# An antibody Fv against Nocardia acyl carrier protein

The starting design was a 234-residue antibody Fv, modelled against helices and adjoining loops of an acyl carrier protein from Nocardia.

Target: MTERFTIQTLREILGEHVGVDIAPGELAAADRLTMEELGVDSLAVFEIQSVVQGDFGVTLPAALLEMTGAQVVRYVDRYVNGEAA

Starting design: VH: QVQLQQSGPRLVRPSQTLSLTCAISGDSVNTLGNAWSWIRQSPSRGLEWLGRTEYYQTFFNDYAVSVKSRITVNPDTSRNQFTLQLNSVTPEDTALYYCARTNGKFGGPLFDYWGQGTLVTVSS VL: QSALTQPASVSGSPGQSITISCTGTSSDIGEYDYVTWYQQHPDKAPKVLLYQVDKRPSGVSSRFSGSKSGNTASLTISGLQAEDQADYHCSSEDWNNAVVFGGGTKLTVL

A model of the two together, with the target as the first chain:
């Protein structure tokens, strides 16, 4: 069974480490909104980057605030599970 | 505006390699999160996604199972283009070939810009 | 790799509404809300009509709407016009990051 970084994974990180609560029924909003639009600020960026690096070994880019939830999920998933060219 | 311009031969003999090029203007092949695909269309199979190269600070490739043993998609950042190589072709590879962009801001296969299409015939 | 199932053809008269189905599995349409619909006129590349099941890009008429229930997505075209005569394709991403298309539906406006 392949474990994947999903929008649910991101939701849990935002809630547990940043204090941004997204109800399970509102996951579509996290997909389409940027991290900044979801309420992530510059200080929270460092926390998210630290958690993702520690738990998944992936370095999220400096432009994290401008990335949508879909882009963050895909970014992490590609590095964890993708075949690099 | 984004434009995808295709080039390559229209006739390929069985057992040879089909090679097509897709030149990009108005965007970069290495724009974060965008993906660049080859898709073909025939009366018998309809639209068929063949593979892609996708940029998330490095390139990741995915290929359709049906062609995975024969296909390579290569990005070229210096020329701002990407290519298809399909080895060991047969007449069943005869199709209209498109290149297309996936917009990286959305989940799922959103092909928002397409090349003009290249009809490739595989025949003796 | 599985294709999505669409009816081969549908027809309608000007002013009527029609619906085109796109049926997949729990591993593609059932798992994700990543259904995209394309319209294709003869000798032209496909053009996006809807993405993420029901979202319209700028410039696409509100006559086009989409929905999903279980493993089936639907495209509804209301107020049919002659220009709607075209082929319609659905697509989704599957669990293995492959893109799957439907077999296509030819719409005839009578």
């Amino acid at each position: 069974m392949t474990e994947r970084f999903t929008i649910q994974t991101l939701r849990e990180i935002l809630g547990e480490h940043v204090g941004v609560d997204i109800a399970p029924g509102e996951l579509a909003a996290a997909d389409r909104l940027t991290m900044e639009e979801l309420g992530v600020d510059s200080l929270a960026v460092f926390e998210i980057q630290s958690v993702v690096q520690g738990d998944f070994g992936v370095t999220l880019p400096a432009a994290l605030l401008e990335m949508t939830g879909a882009q963050v999920v895909r970014y992490v998933d590609r590095y964890v599970n993708g075949e690099a060219a | 505006q984004v434009q995808l311009q295709q080039s390559g031969p229209r006739l390929v003999r069985p057992s040879q390699t089909l090679s097509l090029t897709c030149a990009i203007s108005g965007d970069s092949v290495n724009t974060l999160g965008n993906a660049w695909s080859w898709i073909r269309q025939s009366p018998s199979r309809g639209l068929e996604w063949l593979g892609r190269t996708e940029y998330y600070q490095t390139f990741f490739n995915d290929y359709a199972v049906s062609v995975k043993s024969r296909i390579t998609v290569n990005p070229d950042t210096s020329r701002n283009q990407f290519t298809l190589q399909l080895n060991s072709v047969t007449p069943e590879d005869t199709a209209l070939y498109y290149c297309a962009r996936t917009n990286g801001k959305f989940g799922g296969p959103l092909f928002d810009y397409w090349g003009q299409g290249t009809l490739v015939t595989v025949s003796s | 790799q599985s294709a999505l199932t669409q009816p081969a053809s549908v027809s309608g008269s000007p002013g009527q509404s029609i619906t085109i189905s796109c049926t997949g599995t729990s591993s593609d349409i059932g798992e994700y809300d990543y259904v995209t619909w394309y319209q294709q006129h003869p000798d032209k590349a496909p053009k996006v009509l809807l993405y993420q099941v029901d979202k319209r890009p700028s410039g696409v008429s509100s006559r086009f709407s989409g929905s999903k229930s279980g493993n089936t997505a639907s495209l509804t075209i209301s107020g049919l016009q002659a220009e709607d005569q075209a082929d319609y394709h659905c697509s989704s991403e599957d669990w293995n990051n492959a893109v799957v298309f439907g077999g296509g539906t030819k719409l005839t406006v009578l």

All structures and changes in binding described here were computed, not measured. Binder residues carry H: for the heavy chain or L: for the light chain, and target residues have no prefix. Numbering runs sequentially along each chain.

CDR-H2 made much of the interface. H:Y56 lay against R74, Y75 and R78, while H:F60 covered R78, Y79 and the target's tail from G82 to A84. H:E54 formed salt bridges with R74 and R78, L:E93 with R74, and the framework residue H:D62 with R78. The light chain also hydrogen-bonded to R4, and CDR-H3 to T68.

## Variant 1: H:E54Q and L:E93Y

The verdict on H:E54Q with L:E93Y was a large predicted loss. Both glutamates, in CDR-H2 and CDR-L3, had paired with R74, and H:E54 also with R78. The variant could not be placed reliably on the target. Lost charge pairing was a likely cause, though neither mutation was isolated. The start remained the running best.

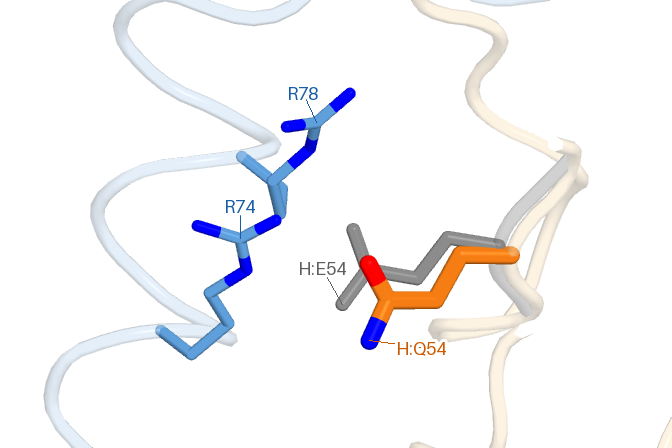
H:E54Q near R74 and R78, overlaid on the earlier pose, with the old side chain gray, the new one orange and target residues blue. Dashes in these pictures mark polar contacts in a single prediction; the text counts only contacts that most of the models share.

## Variant 2: H:F59Y

For H:F59Y, predicted binding held steady. This CDR-H2 residue bonded to A85 backbone to backbone, an interaction that an added ring hydroxyl would not be expected to alter. The bond persisted, although L:Y32 lost its hydrogen bond to R4. The mutation was not kept.

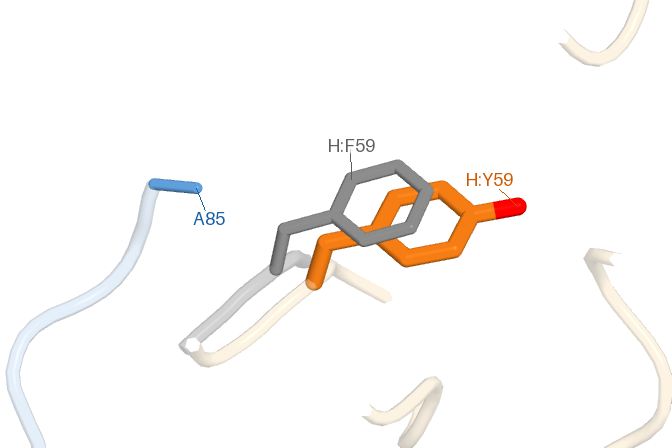
H:F59Y beside A85.

## Variant 3: H:Y56L and L:Y32N

In the modelled complex, H:Y56L with L:Y32N was an affinity-neutral change. Leucine preserved the packing against R74, Y75 and R78 and the backbone hydrogen bond to Y79. In CDR-L1, asparagine gave up the bond to R4 and found no stable partner. Neither tyrosine appeared essential, but the pair was not carried forward.

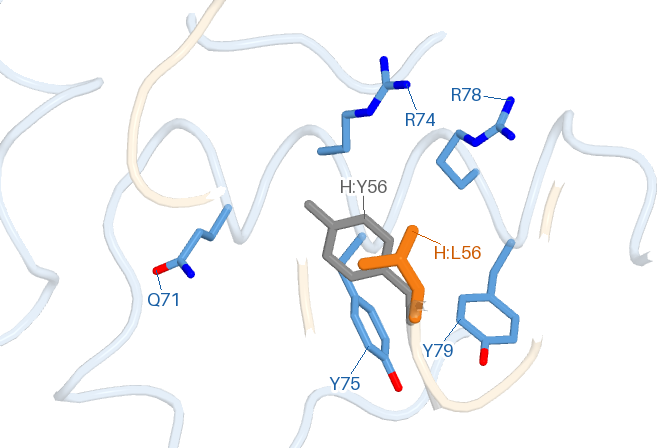
H:Y56L among Q71, R74, Y75, R78 and Y79.

## Variant 4: H:T58K

Once H:T58K was introduced, the Fv became a tighter binder in the prediction. Threonine in CDR-H2 had only grazed Y79, whereas lysine rested against it, probably because its longer hydrocarbon stem could reach the ring. Although H:F60 lost contact with E83, this variant became the running best.

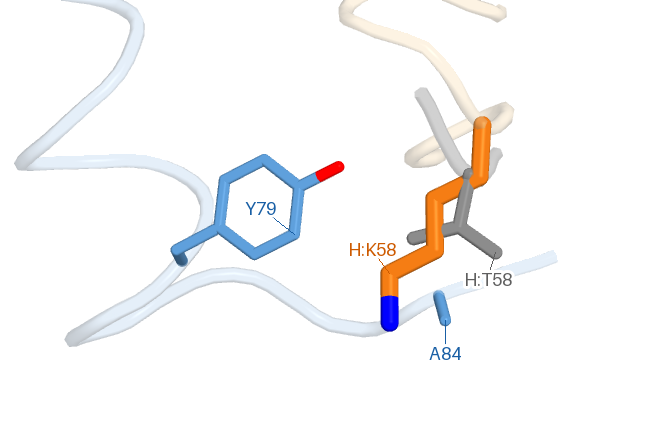
H:T58K with Y79 and A84.

## Variant 5: H:F60I

The H:F60I mutant was classified as strongly affinity-reducing in the computation. Phenylalanine had spanned R78, Y79, G82 and A84, and with isoleucine no dependable binding arrangement emerged. A shorter, branched side chain may have been unable to cover the same surface as the flat ring. H:F60 stayed.

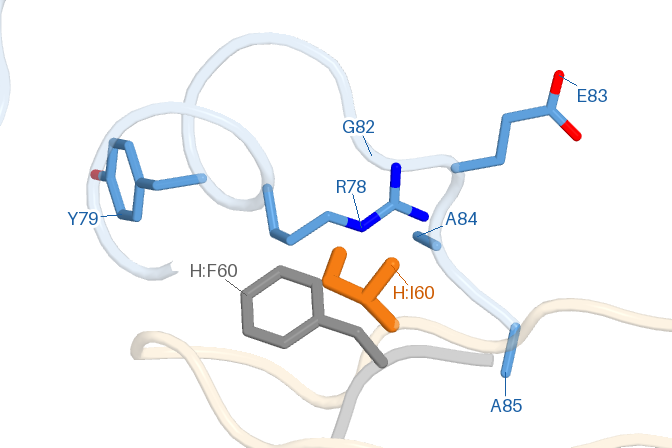
H:F60I with R78, Y79 and the tail from G82 to A85.

## Variant 6: H:E54V and H:Y56K

Modelled with the target, the H:E54V and H:Y56K variant seemed a much weaker binder. Its placement was too uncertain to assign new contacts. Valine removed the charge that had paired with R74 and R78, and lysine put a positive charge where tyrosine had lain against those arginines. Either could have contributed, and both were dropped.

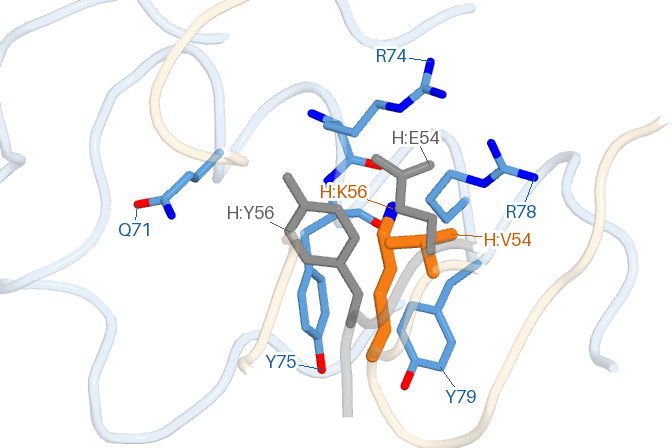
H:E54V and H:Y56K overlaid on the earlier pose, near R74, Y75, R78 and Y79.

## Variant 7: H:N61I and L:N97Y

H:N61I with L:N97Y returned a predicted gain. In CDR-H2, isoleucine kept the backbone bond with E83 and the contact with A85. In CDR-L3, asparagine had hydrogen-bonded to R74, whereas tyrosine settled against R4, R74, R78 and N81 and bonded to both the side chain and backbone of D77. Elsewhere, H:L32 met M67 and L:Q52 bonded to D31.

Tyrosine suits such a site because its ring can lie against arginines while its hydroxyl forms hydrogen bonds. The contacts thus pointed toward L:Y97, though this pair could not separate the contributions. Both mutations joined H:T58K in the running best.

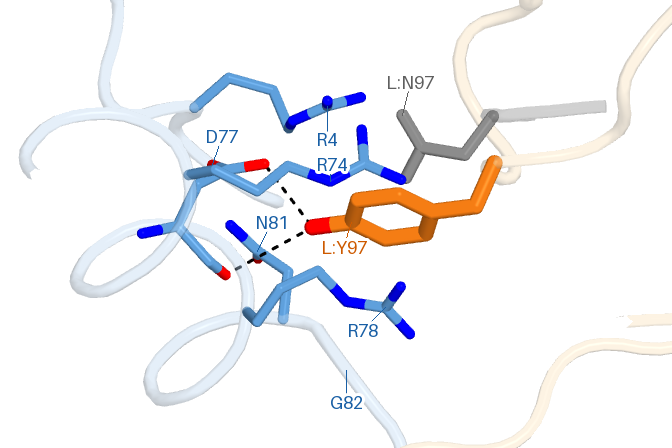
L:N97Y among R4, R74, D77, R78 and N81.

## Variant 8: L:K55R

For L:K55R, computed binding was about level. Lysine in CDR-L2 had sat near the similarly charged R32. Arginine added packing against R32 but retained the positive charge, so any repulsion presumably remained. The running best was unchanged.

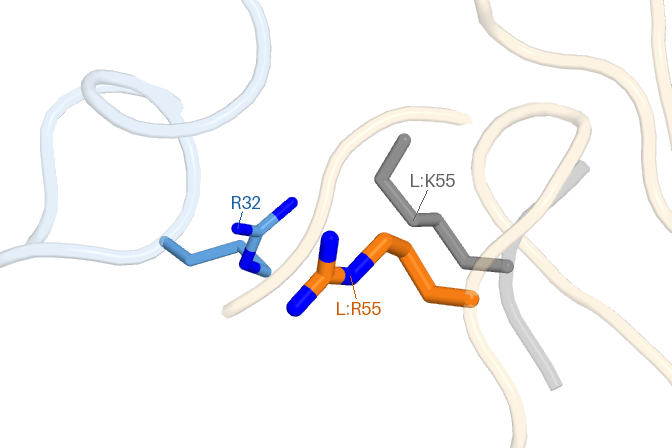
L:K55R beside R32.

## Variant 9: H:F106E and L:Y97E

For the bound Fv, H:F106E with L:Y97E was predicted to be a strongly affinity-reducing change. In CDR-H3, H:E106 exchanged packing against R32 for a salt bridge. L:E97 paired with R4, R74 and R78, but sat near the acidic D77, to which tyrosine had hydrogen-bonded. Contacts with M67, Q71 and D31 also disappeared. The new salt bridges apparently could not repay these losses, and the pair was set aside.

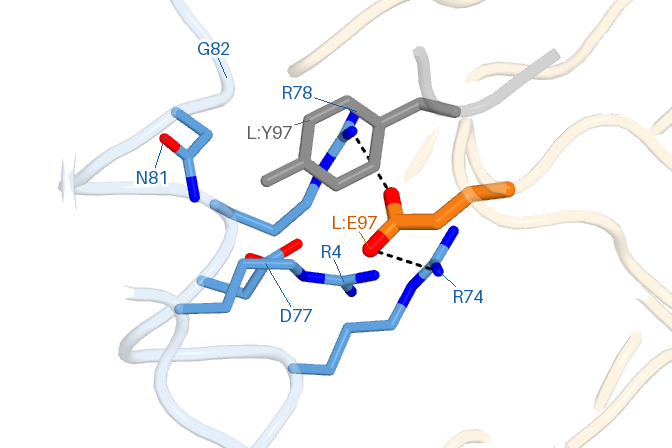
L:Y97E among R4, R74, D77, R78 and N81.

## Variant 10: H:Y56S and H:I61Y

With H:Y56S and H:I61Y in place, the Fv became a far weaker binder in the model. Serine kept the Y75 contact and the backbone bond to Y79 but no longer reached Q71, R74 or R78. H:Y61 retained the E83 and A85 contacts and added A84, yet H:F59 lost its backbone bond with A85. Contacts with M67 and D31 also went. Thinner packing and a disturbed tail were both plausible causes, and neither mutation was kept.

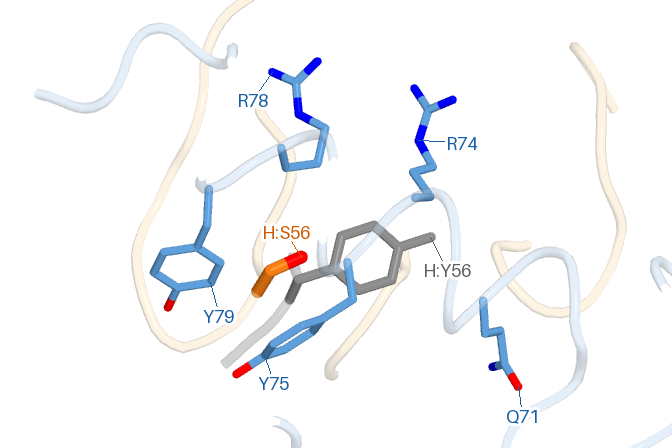
H:Y56S with Q71, R74, Y75, R78 and Y79.

## Variant 11: L:Y97P

The L:Y97P mutant was classed as affinity-reducing by prediction. Proline only brushed R74, giving up tyrosine's broad packing and its bonds to D77. The backbone bond from L:W95 to R4 and the contact of H:F106 with R32 were also lost. This single mutation supported a role for the tyrosine, which stayed, although proline may also have altered the loop.

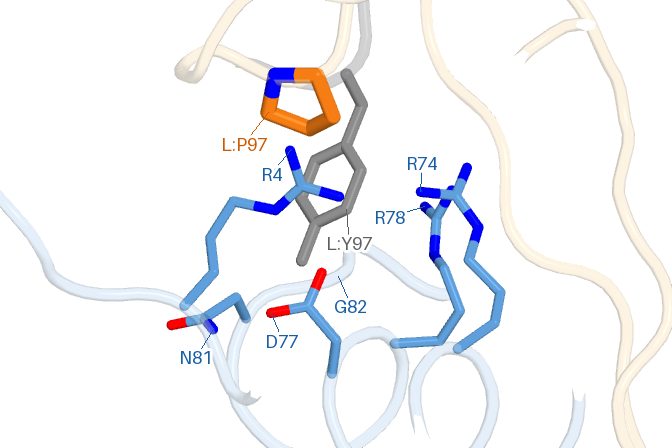
L:Y97P near R4, R74, D77, R78 and N81.

## Variant 12: H:K58Q and H:I61N

Modelled in complex, the H:K58Q and H:I61N variant seemed no different as a binder. Glutamine still lay against Y79, though not A84, which lysine by then also reached. Asparagine matched isoleucine's contacts with E83 and A85, and L:Q52 gained packing against R32. This suggested that reach mattered more than charge at H:58, and that isoleucine added little at H:61. The running best stood.

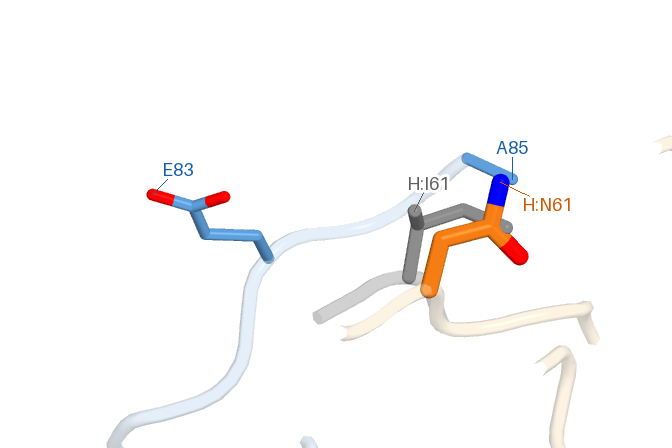
H:I61N beside E83 and A85.

## Variant 13: L:Y34R and L:Y97P

The computed verdict for L:Y34R with L:Y97P was a large loss. In CDR-L1, arginine replaced a hydrogen bond to D31 with a salt bridge, while proline merely skimmed the site L:Y97 had filled. The light chain gained contacts with I7, A28 and R32 as the heavy chain lost contacts with M67, Q71 and A84. The drop exceeded that for proline alone, suggesting an added cost from arginine in this setting. Both were discarded.

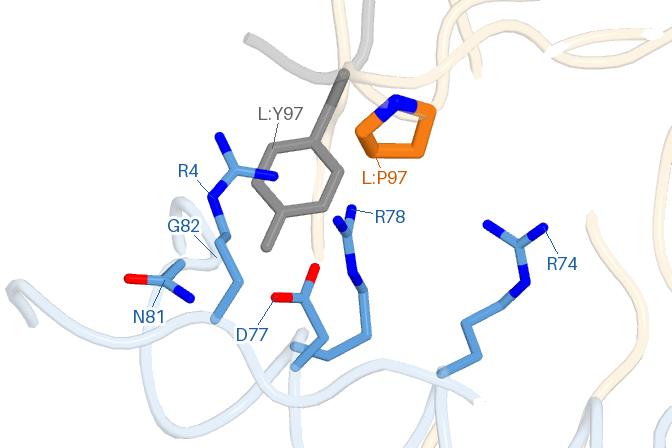
L:Y97P with R4, R74, D77 and R78.

## Variant 14: H:Y56H and H:K105A

For H:Y56H with H:K105A, predicted binding was far lower. H:Y56 had rested on Q71, R74, Y75 and R78, and the backbone of H:K105 in CDR-H3 had bonded to T68. No trustworthy pose was obtained, so contacts could not show which mutation was responsible. The pair was not adopted.

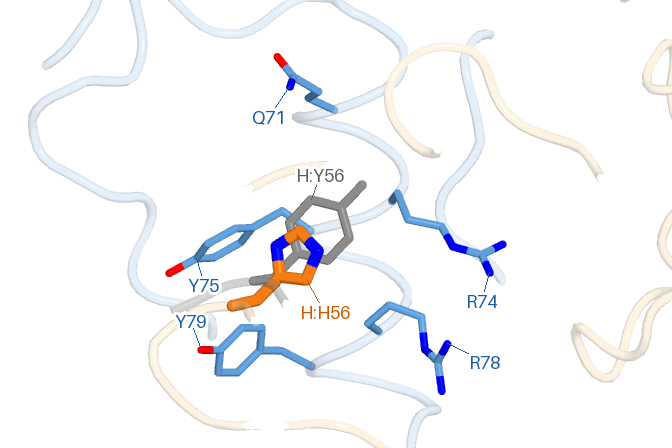
H:Y56H overlaid on the earlier pose, near Q71, R74, Y75, R78 and Y79.

## Variant 15: L:Y34W

In the complex, L:Y34W was computed to be an affinity-neutral change. Tryptophan lost the tyrosine's hydrogen bond to D31 and made only glancing contact with D31 and R74. That bond therefore seemed to contribute little on balance. The running best kept L:Y34.

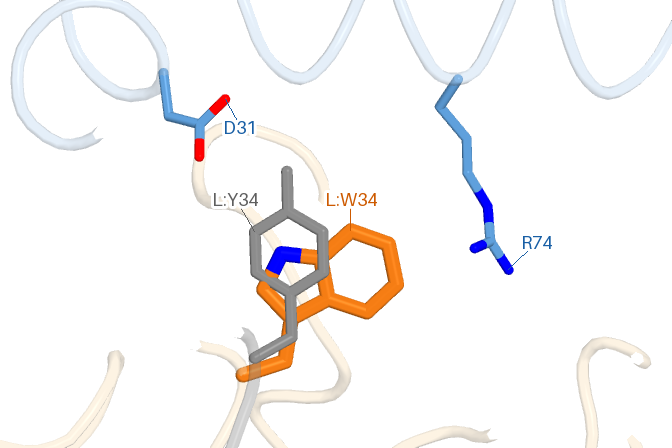
L:Y34W near D31 and R74.

## Variant 16: H:F60W

Once H:F60W was introduced, the Fv was predicted to bind much more weakly. Tryptophan touched the same residues as phenylalanine, namely R78, Y79 and G82 to A84. However, H:Y56 lost its packing against R78 and its backbone bond to Y79, and L:Q52 lost its bond to D31. The larger ring may have displaced neighbouring parts of the interface. Phenylalanine was retained.

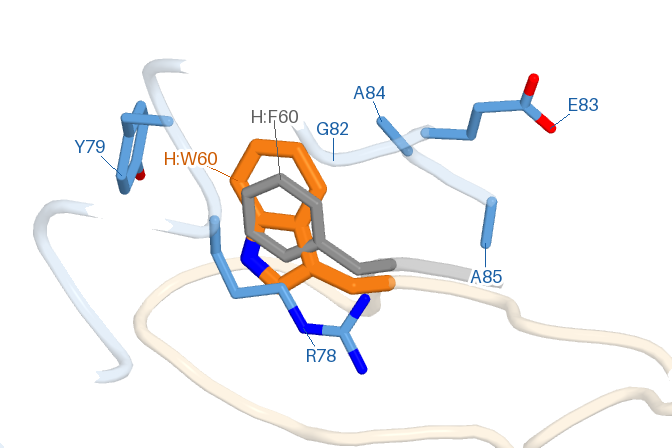
H:F60W with R78, Y79 and the tail from G82 to A85.

## Variant 17: H:Y56S

The predicted classification for H:Y56S alone was affinity-reducing. Serine again held Y75 and Y79 but lost Q71, R74 and R78, probably because it was too short. L:Y97 also lost contact with R74, and L:Q52 with D31. The drop was milder than in variant 10, implying that H:I61Y had added to the cost there. Serine was not kept.

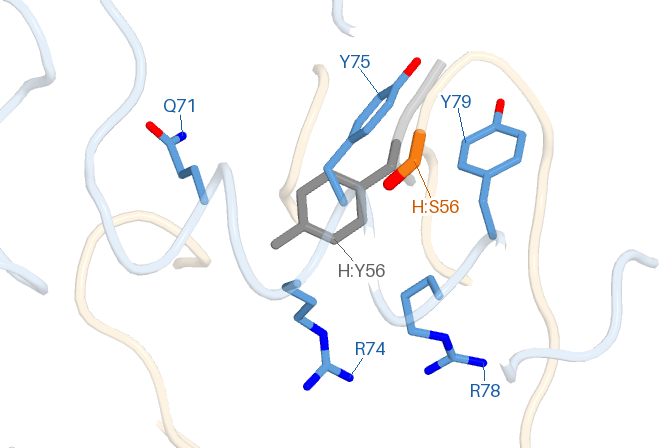
H:Y56S among Q71, R74, Y75, R78 and Y79.

## Variant 18: H:Y56H

Modelled with the target, the H:Y56H variant seemed a stronger binder. Histidine kept the packing against R74, Y75 and R78 and the backbone bond to Y79, losing only Q71. The contacts did not explain the gain, though a smaller ring may have fitted more easily. The result implicated H:K105A, alone or in combination, in the loss in variant 14. This variant became the running best.

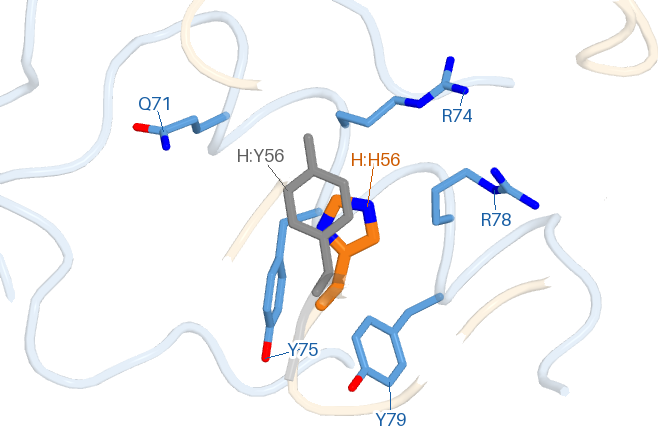
H:Y56H among Q71, R74, Y75, R78 and Y79.

## The resulting design

The overall best was variant 18, which carried H:Y56H, H:T58K, H:N61I and L:N97Y. Its predicted binding was far better than that of the start, and its interface was modelled with confidence.

Final design: VH: QVQLQQSGPRLVRPSQTLSLTCAISGDSVNTLGNAWSWIRQSPSRGLEWLGRTEYHQKFFIDYAVSVKSRITVNPDTSRNQFTLQLNSVTPEDTALYYCARTNGKFGGPLFDYWGQGTLVTVSS VL: QSALTQPASVSGSPGQSITISCTGTSSDIGEYDYVTWYQQHPDKAPKVLLYQVDKRPSGVSSRFSGSKSGNTASLTISGLQAEDQADYHCSSEDWNYAVVFGGGTKLTVL

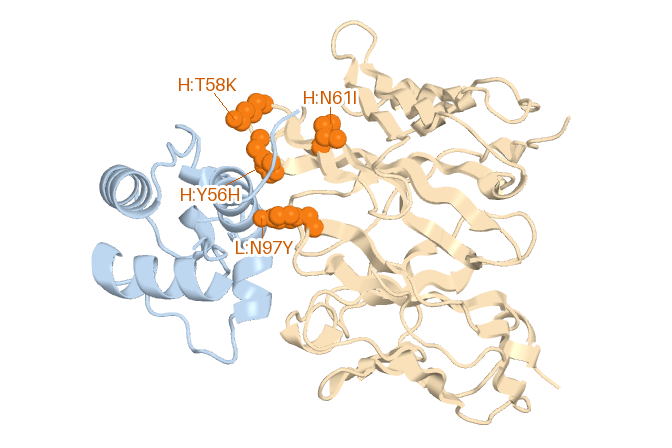
The whole final complex, with the target pale blue, the binder pale orange and side chains that differ from the start as orange spheres.

## What this target wants from a binder

The predictions favored surrounding R74 and R78 with both acids and rings. H:E54, H:D62 and L:E93 supplied the salt bridges, although H:E54 and L:E93 were changed only in double mutants and H:D62 was never varied. At L:97 the preferred residue was tyrosine, which packed among the arginines while bonding to D77.

Along Y75, Y79 and the tail, fit seemed decisive. H:60 favored phenylalanine over both isoleucine and tryptophan. H:56 needed enough bulk to reach the arginines, with histidine best and tyrosine or leucine workable. H:58 favored a side chain long enough to meet Y79, such as lysine or glutamine. The tail was also held by backbone bonds from H:59 and H:61, and in CDR-H3, H:K105 appeared worth preserving.

The predictions argued against serine at H:56, proline at L:97, removal of the central acids and probably tyrosine at H:61. Conservative swaps at H:59, L:34 and L:55 brought no benefit. Variants that traded aromatic residues for new salt bridges were predicted to bind far more weakly, so charge pairing appeared to be no substitute for close packing on this surface.